Designing an antibody Fv against Endoribonuclease L-PSP

The site on this Enterobacterales protein, Endoribonuclease L-PSP, poses a mixed chemical problem. Its helices present acidic and basic side chains close together, with few hydrophobic ones, while a neighboring glycine-rich loop offers mostly backbone. A binder has to accommodate both surfaces at once. All structures here are modeled, and every effect on binding is a prediction drawn from them.

Target: MKVRLLITSLFFSLINQANANVSRLNEGVVVKGNLPFSEAVKLNKTLYLSGQVGLVPATQKLIVGGISAESRQTMENISEVLTAHGYKLNDVVKCTVFLSNMKDSPSFNNVYKEYFKPEQLPARSTVAVNGLVMDAKVEVECFAAK

Starting Fv: VH: QVQLLESGAELARPGASVKLSCKASGYKSEHSIDQWVRQRPGQGLEWIGAINAYIGKIRYSQKFKGKATLTADTSSSTASMQLSSLASEDSAVYYCARREYGPIYWGQGTSVTVSS VL: DIQMTQSPSSLSASLGGKVTITCKANQDVDDAVAWYQHKPGKGPRLLIYYASALESGISSRFSGSGSGRDYSFSISNLEPEDAATYYCLQDLGFRLTFGGGTKLEIK

A model of the two together, with the target as the first chain:
Amino acid sequence: MKVRLLITSLFFSLINQANANVSRLNEGVVVKGNLPFSEAVKLNKTLYLSGQVGLVPATQKLIVGGISAESRQTMENISEVLTAHGYKLNDVVKCTVFLSNMKDSPSFNNVYKEYFKPEQLPARSTVAVNGLVMDAKVEVECFAAK
Amino acid sequence: QVQLLESGAELARPGASVKLSCKASGYKSEHSIDQWVRQRPGQGLEWIGAINAYIGKIRYSQKFKGKATLTADTSSSTASMQLSSLASEDSAVYYCARREYGPIYWGQGTSVTVSS
Amino acid sequence: DIQMTQSPSSLSASLGGKVTITCKANQDVDDAVAWYQHKPGKGPRLLIYYASALESGISSRFSGSGSGRDYSFSISNLEPEDAATYYCLQDLGFRLTFGGGTKLEIK
Repeated sequence: MKVRLLITSLFFSLINQANANVSRLNEGVVVKGNLPFSEAVKLNKTLYLSGQVGLVPATQKLIVGGISAESRQTMENISEVLTAHGYKLNDVVKCTVFLSNMKDSPSFNNVYKEYFKPEQLPARSTVAVNGLVMDAKVEVECFAAK
Repeated sequence: QVQLLESGAELARPGASVKLSCKASGYKSEHSIDQWVRQRPGQGLEWIGAINAYIGKIRYSQKFKGKATLTADTSSSTASMQLSSLASEDSAVYYCARREYGPIYWGQGTSVTVSS
Repeated sequence: DIQMTQSPSSLSASLGGKVTITCKANQDVDDAVAWYQHKPGKGPRLLIYYASALESGISSRFSGSGSGRDYSFSISNLEPEDAATYYCLQDLGFRLTFGGGTKLEIK
């Protein structure tokens, strides 16, 4: 009787230890202040990034320069958040691109492809939306995996 | 804003090679595009080429293929241009430039003088 | 290939006056046009980017306008320090394209 109780207790302990490792990351790499979302969330080896716009970290204002400048700043912001958490752009597996005007898609693509080697392009969706935060022309949401 | 620190003036003989360097300070990006431009005396600005070292993309003006070789080291934020087989027409001021997101900012220029 | 046609190639103007320089692209460049001042012995100095945005620390005597293929740059209330060569630059993509330059002399 005593030996069966010890075996059962050990077995329950092993069963109860299979939990995912979740970290909510808020280093303030891009956005300063308190926002109702995390900058990134890491689940085991997968890093989920909040969407980024062309916000300049030093000024907290949208970059001036139209779709090309906003696209560059957006991709740089994504790269800086990745780097802060031990990832690189070549670890990105999926992005979603939100445009305030679909006519900007070619200009966005010209910038975007400067950030990925052709053999390392992530999966991607591109959509137009009615509006974006800060009246941005583009927002990009990515996640990375190792 | 980025500041570009170019290497010092070069005096070279015909047929020699020189290597110009450009180190960025301030904002640092692994994905920056480093530009090279020259101006010969009394002439306008000429685009030489550009490099994105992160993706391995290099482009040259047709005029400078075989003349210029671009490299960049993202860990030190340094771009370099080697000019080979120098001739008197290569005497010019050479500028590096780097995009800081939207705008492009320039170094002060490096004078290269080719004399016998 | 994108081409920028800048005119005039030279200007002479009086102190306190106004000048206008134009650049025409051979295709739509999505307002990716910048204007630079270039003086001997110095690197090109950014004045205007995105066709009309004034760079930080640059006098409001400098202005830019235009869209599509047609862009203009103006200097009002000319000062002696405005004597320089001015360039338009297309910076939409990887390759840069320059206008031919405009040499401005102040009488």

Numbering runs sequentially along each chain, with no antibody scheme. Binder residues are labeled heavy or light; the rest are the target's. Each variant is compared with the reference, the best design so far, initially the starting Fv.

1. Swapping Y to N at heavy position 101 and L to Q at light position 92 is predicted to weaken binding greatly. In the reference, heavy Y101 in CDR-H3 rests against Q73 and E76, while light L92 in CDR-L3 only grazes S68 and R72. The variant cannot be placed reliably. Losing the ring's surface may matter, but the two swaps cannot be separated.

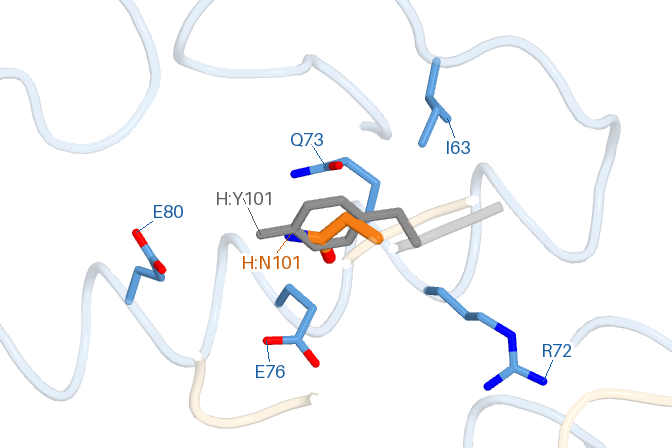
Heavy Y to N at 101, overlaid on the reference pose near R72, Q73, E76 and E80, with the old side chain gray, the new one orange and target residues blue. Here and below, any dashes link polar atoms that lie close in one sampled model; the text counts only contacts that most of the models share.

2. With N to S at heavy position 52, predicted binding is much weaker. This CDR-H2 asparagine hydrogen-bonds to the backbone of E114, and with serine the model settles on no trustworthy pose. The shorter side chain plausibly cannot reach that backbone.

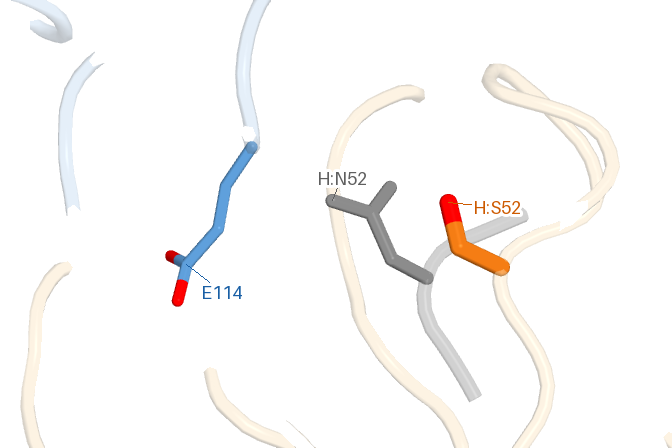
Heavy N to S at 52, beside E114.

3. The swap Y to W at heavy position 54 is computed to be highly unfavorable. The tyrosine, also in CDR-H2, lies against L89, whereas the tryptophan variant has no dependable placement. The larger ring may not fit, or the hydroxyl may be missed.

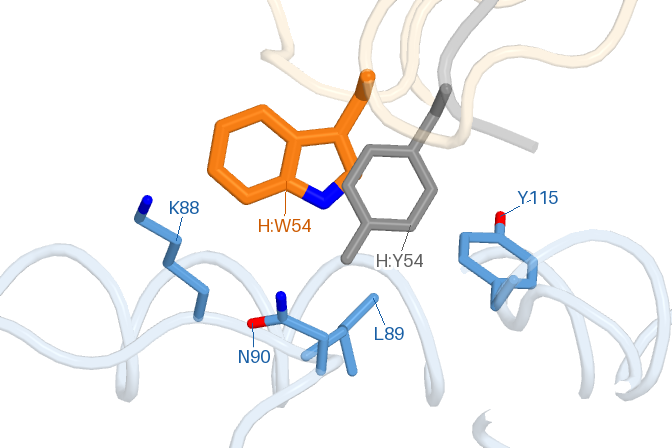
Heavy Y to W at 54, near K88, L89, N90 and Y115.

4. Changing Y to N at light position 50 is predicted to strengthen binding greatly. The CDR-L2 tyrosine lies over G65 and G66; asparagine instead sits against V64 and hydrogen-bonds to its backbone. Light D30 gives up a hydrogen bond to S107, meets G66 and bonds to the backbone of I67 and S68, while heavy Y54 loses contact with L89. A compact amide seems to suit the exposed backbone and let the light chain settle against the loop. This variant becomes the reference.

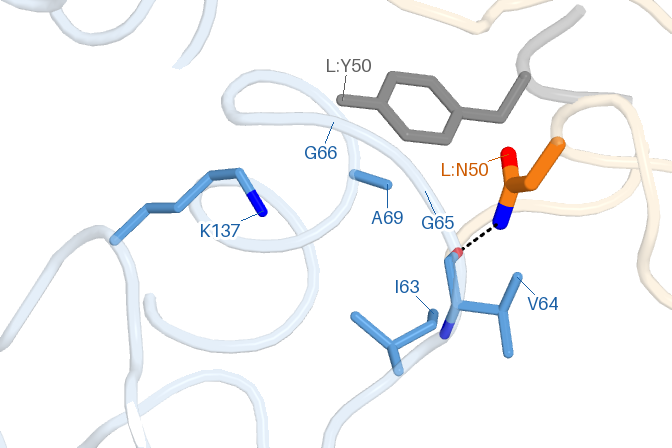
Light Y to N at 50, beside V64, G65 and G66.

5. A variant with S to Y at heavy position 29 and Y to F at heavy position 54 is far less likely to bind, by the model. In the reference, heavy S29 in CDR-H1 hydrogen-bonds to E76, and heavy Y54 now leans on Y115. No convincing pose emerges for the variant. Added bulk at the first position or the missing hydroxyl at the second could be responsible.

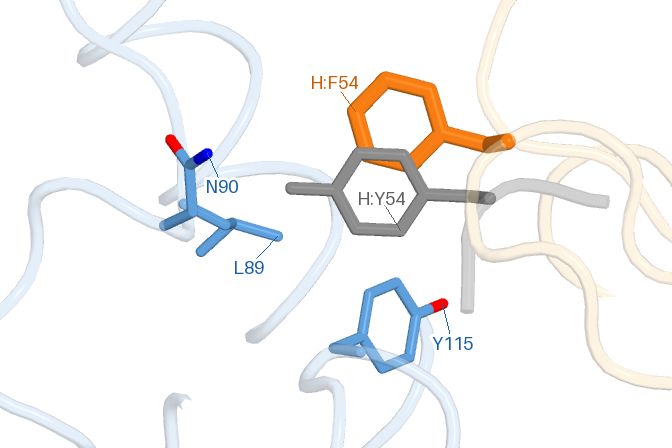
Heavy Y to F at 54, overlaid on the reference pose near L89, N90 and Y115.

6. Swapping Y to F at heavy position 101 is computed to be unfavorable. Both rings rest on E76, but only tyrosine has the hydroxyl that, in this reference, hydrogen-bonds to E80. These acids appear to want a donor as well as a surface.

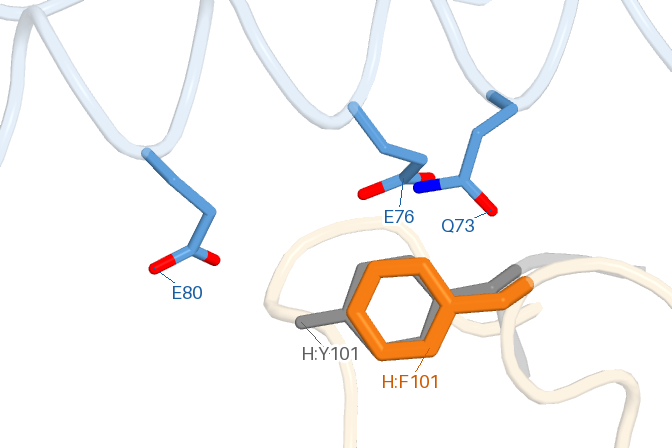
Heavy Y to F at 101, near Q73, E76 and E80.

7. Predicted binding is weaker with D to G at light position 31. The CDR-L1 aspartate sits against G65, which glycine hardly reaches, and neighboring light D30 loses its contact with G66. Removing the side chain probably loosens the fit against the target loop.

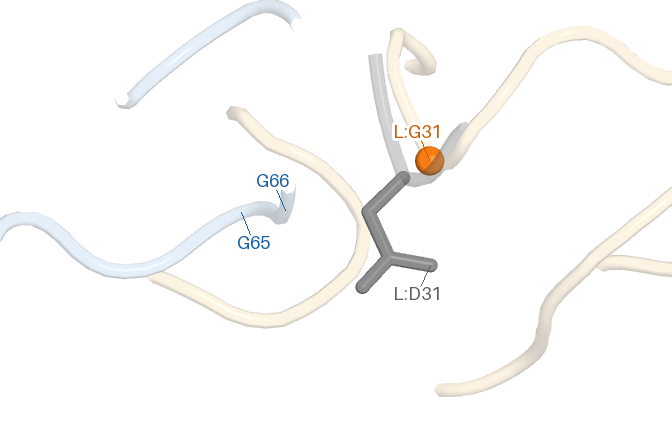
Light D to G at 31, beside G65 and G66.

8. The swap Y to R at heavy position 54 is far inferior by the score. Arginine trades the ring's packing on Y115 for a hydrogen bond to that residue's backbone, and heavy K57 gains contact with E114. The contacts alone do not explain so large a drop, though a flexible, charged side chain may be a poor substitute for tyrosine beside L89 and Y115.

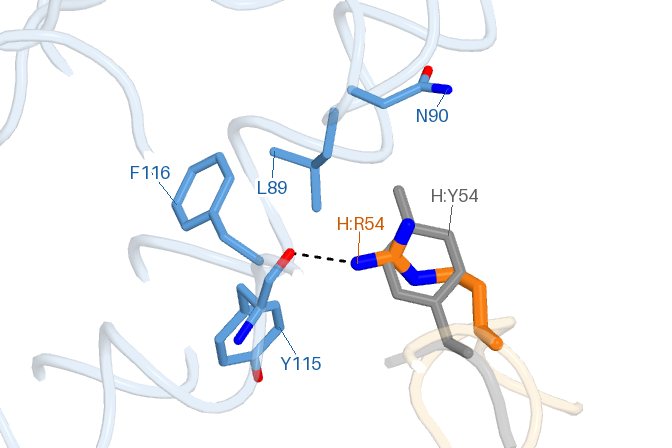
Heavy Y to R at 54, near L89, N90, Y115 and F116.

9. Together, Y to R at heavy position 101 and G to N at light position 93 are computed to be favorable. Where tyrosine touches E76 and hydrogen-bonds to E80, arginine lies along both glutamates and forms a salt bridge with each. Light position 93, in CDR-L3, goes from no consistent contact to brushing N110. Charge pairing is the more obvious explanation, but neither swap is tested alone. Both carry forward into the new reference.

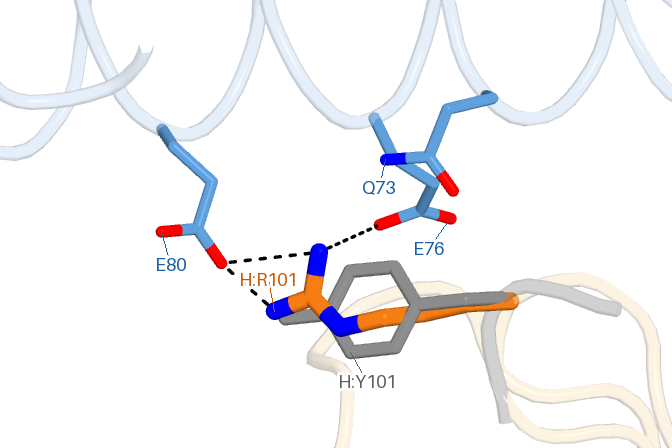
Heavy Y to R at 101, near Q73, E76 and E80.

10. Combining R to Y at heavy position 101 with N to E at light position 50 makes predicted binding much weaker. The swaps remove the arginine that bridges E76 and E80 and the amide that bonds to the V64 backbone, and the pose becomes uncertain. Glutamate cannot donate a hydrogen bond as asparagine does, but its share of the loss is unknown.

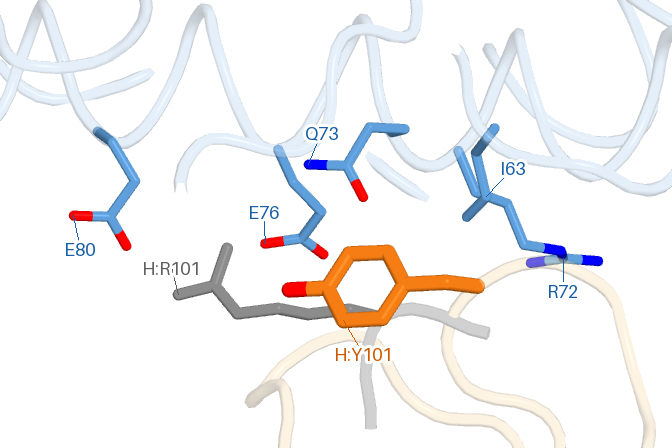
Heavy R to Y at 101, near R72, Q73, E76 and E80.

11. With G to L at heavy position 102, the Fv is less likely to bind, by the model. This CDR-H3 glycine makes no lasting contact; leucine just reaches I63, and heavy Y54 gains packing on Y115. These contacts do not account for the decline. Glycine may allow a backbone shape that the loop needs.

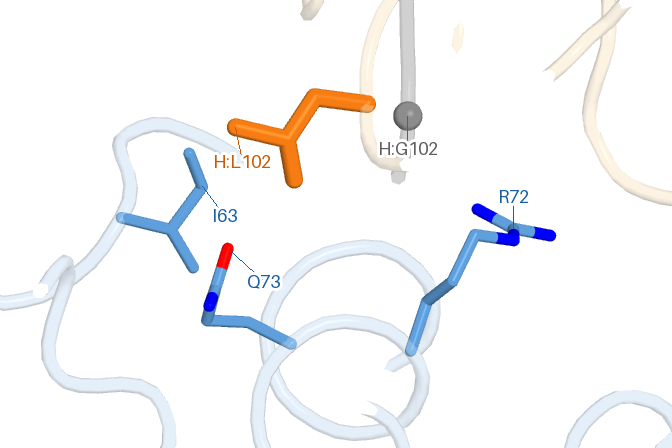
Heavy G to L at 102, near I63, R72 and Q73.

12. Replacing R with H at heavy position 101 is predicted to weaken binding. Histidine stays against E76 but loses contact with E80 and both salt bridges, which a new hydrogen bond from heavy Y27 to E80 does not offset. Histidine is shorter and usually neutral, so this single swap suggests that arginine's reach and charge matter.

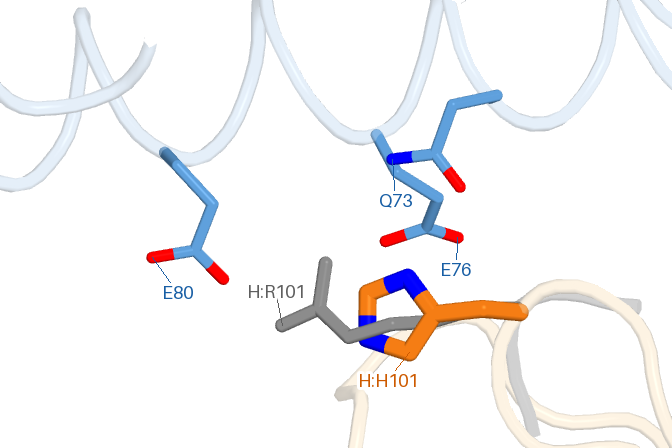
Heavy R to H at 101, near Q73, E76 and E80.

13. The swap N to I at light position 50 is computed to be strongly unfavorable. Asparagine both touches V64 and bonds to its backbone, while the isoleucine variant finds no reliable pose. Isoleucine is similar in size but branched and nonpolar, suggesting that compactness alone is not enough.

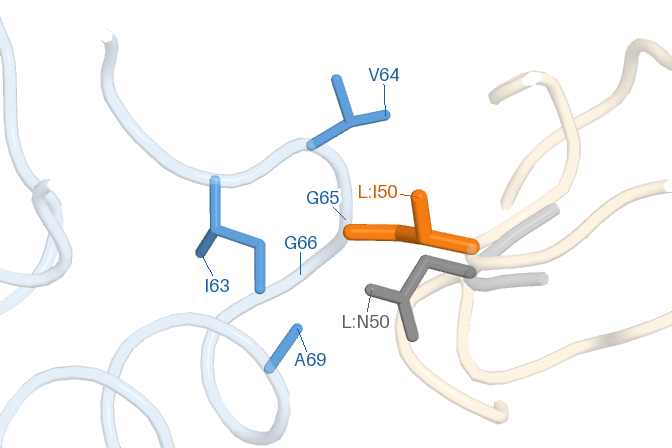
Light N to I at 50, overlaid on the reference pose near I63, V64, G65 and G66.

14. A variant carrying D to E at light position 31 and N to Y at light position 50 is markedly inferior by the score. Glutamate only skims G65 and G66, where aspartate rests on G65. Tyrosine leaves V64, lies on G65 and A69, and hydrogen-bonds to R72. Light D30 returns to S107, losing G66 and its backbone bonds to I67 and S68. This resembles an undoing of variant 4, although the glutamate may contribute.

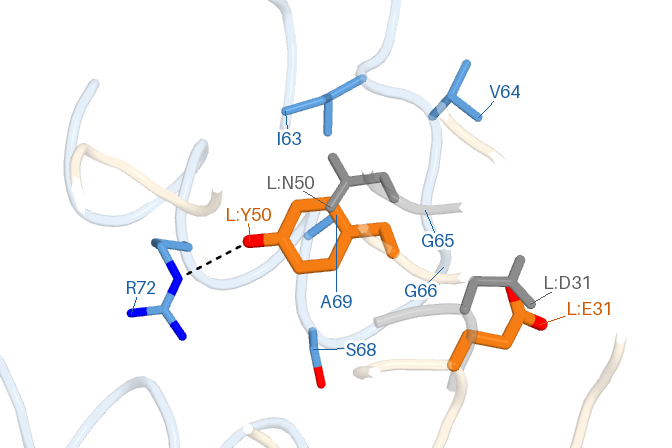
Light N to Y at 50 and D to E at 31, near V64, G65, G66, A69 and R72.

15. Pairing N to Y at light position 50 with N to V at light position 93 is predicted to weaken binding sharply. Tyrosine gives up the V64 contacts for I63 and A69, light A53 also leaves V64, and valine loses the faint touch on N110. Heavy Y27 gains a hydrogen bond to E80, and heavy Y54 meets Y115. Light D30 keeps its loop contacts this time, so the hold on V64 may matter in itself, though the valine's effect is not isolated.

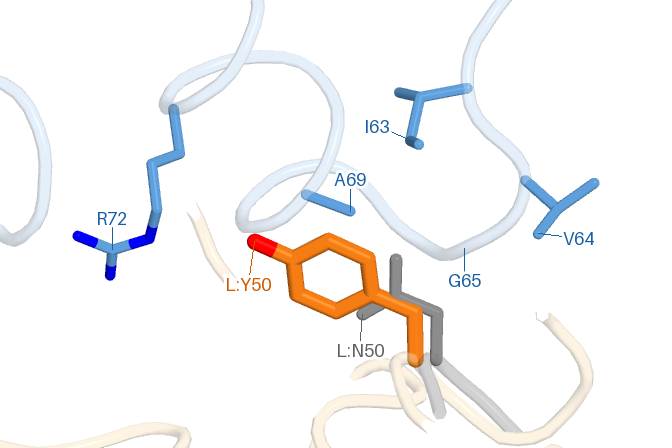
Light N to Y at 50, near I63, V64, G65, A69 and R72.

The best design is variant 9, with light N50, light N93 and heavy R101. Its predicted binding is much stronger than that of the starting Fv, and its interface is modeled with confidence.

Final Fv: VH: QVQLLESGAELARPGASVKLSCKASGYKSEHSIDQWVRQRPGQGLEWIGAINAYIGKIRYSQKFKGKATLTADTSSSTASMQLSSLASEDSAVYYCARRERGPIYWGQGTSVTVSS VL: DIQMTQSPSSLSASLGGKVTITCKANQDVDDAVAWYQHKPGKGPRLLIYNASALESGISSRFSGSGSGRDYSFSISNLEPEDAATYYCLQDLNFRLTFGGGTKLEIK

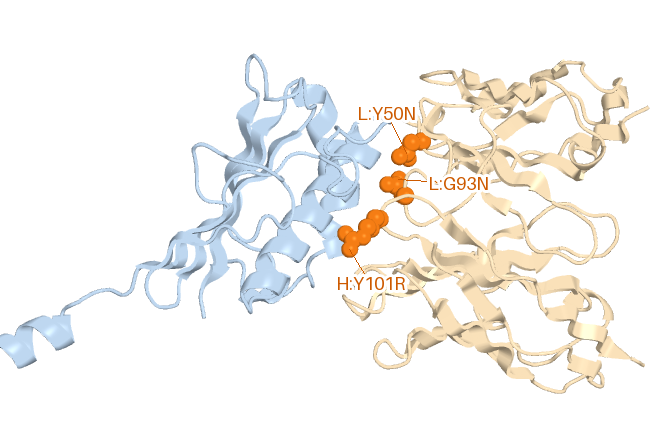
The final complex, with the target pale blue, the binder pale orange and side chains that differ from the start as orange spheres.

For this target, the predictions favor a compact amide at light 50 to bond with the V64 backbone, supported by aspartates at light 30 and 31 along G65 to S68. They favor a long, positive side chain at heavy 101 to span E76 and E80, asparagine at heavy 52 for E114, tyrosine at heavy 54 beside L89 and Y115, and glycine at heavy 102. The value of light N93 remains unresolved. The final model also pairs heavy S29 with E76, heavy E30 with K88, heavy H31 with S79, and heavy I55 and heavy R59 with E114, though none is varied alone. The predictions disfavor aromatic or branched nonpolar side chains at light 50, phenylalanine or histidine at heavy 101, tryptophan or arginine at heavy 54, leucine at heavy 102, and shortening heavy 52 or light 31.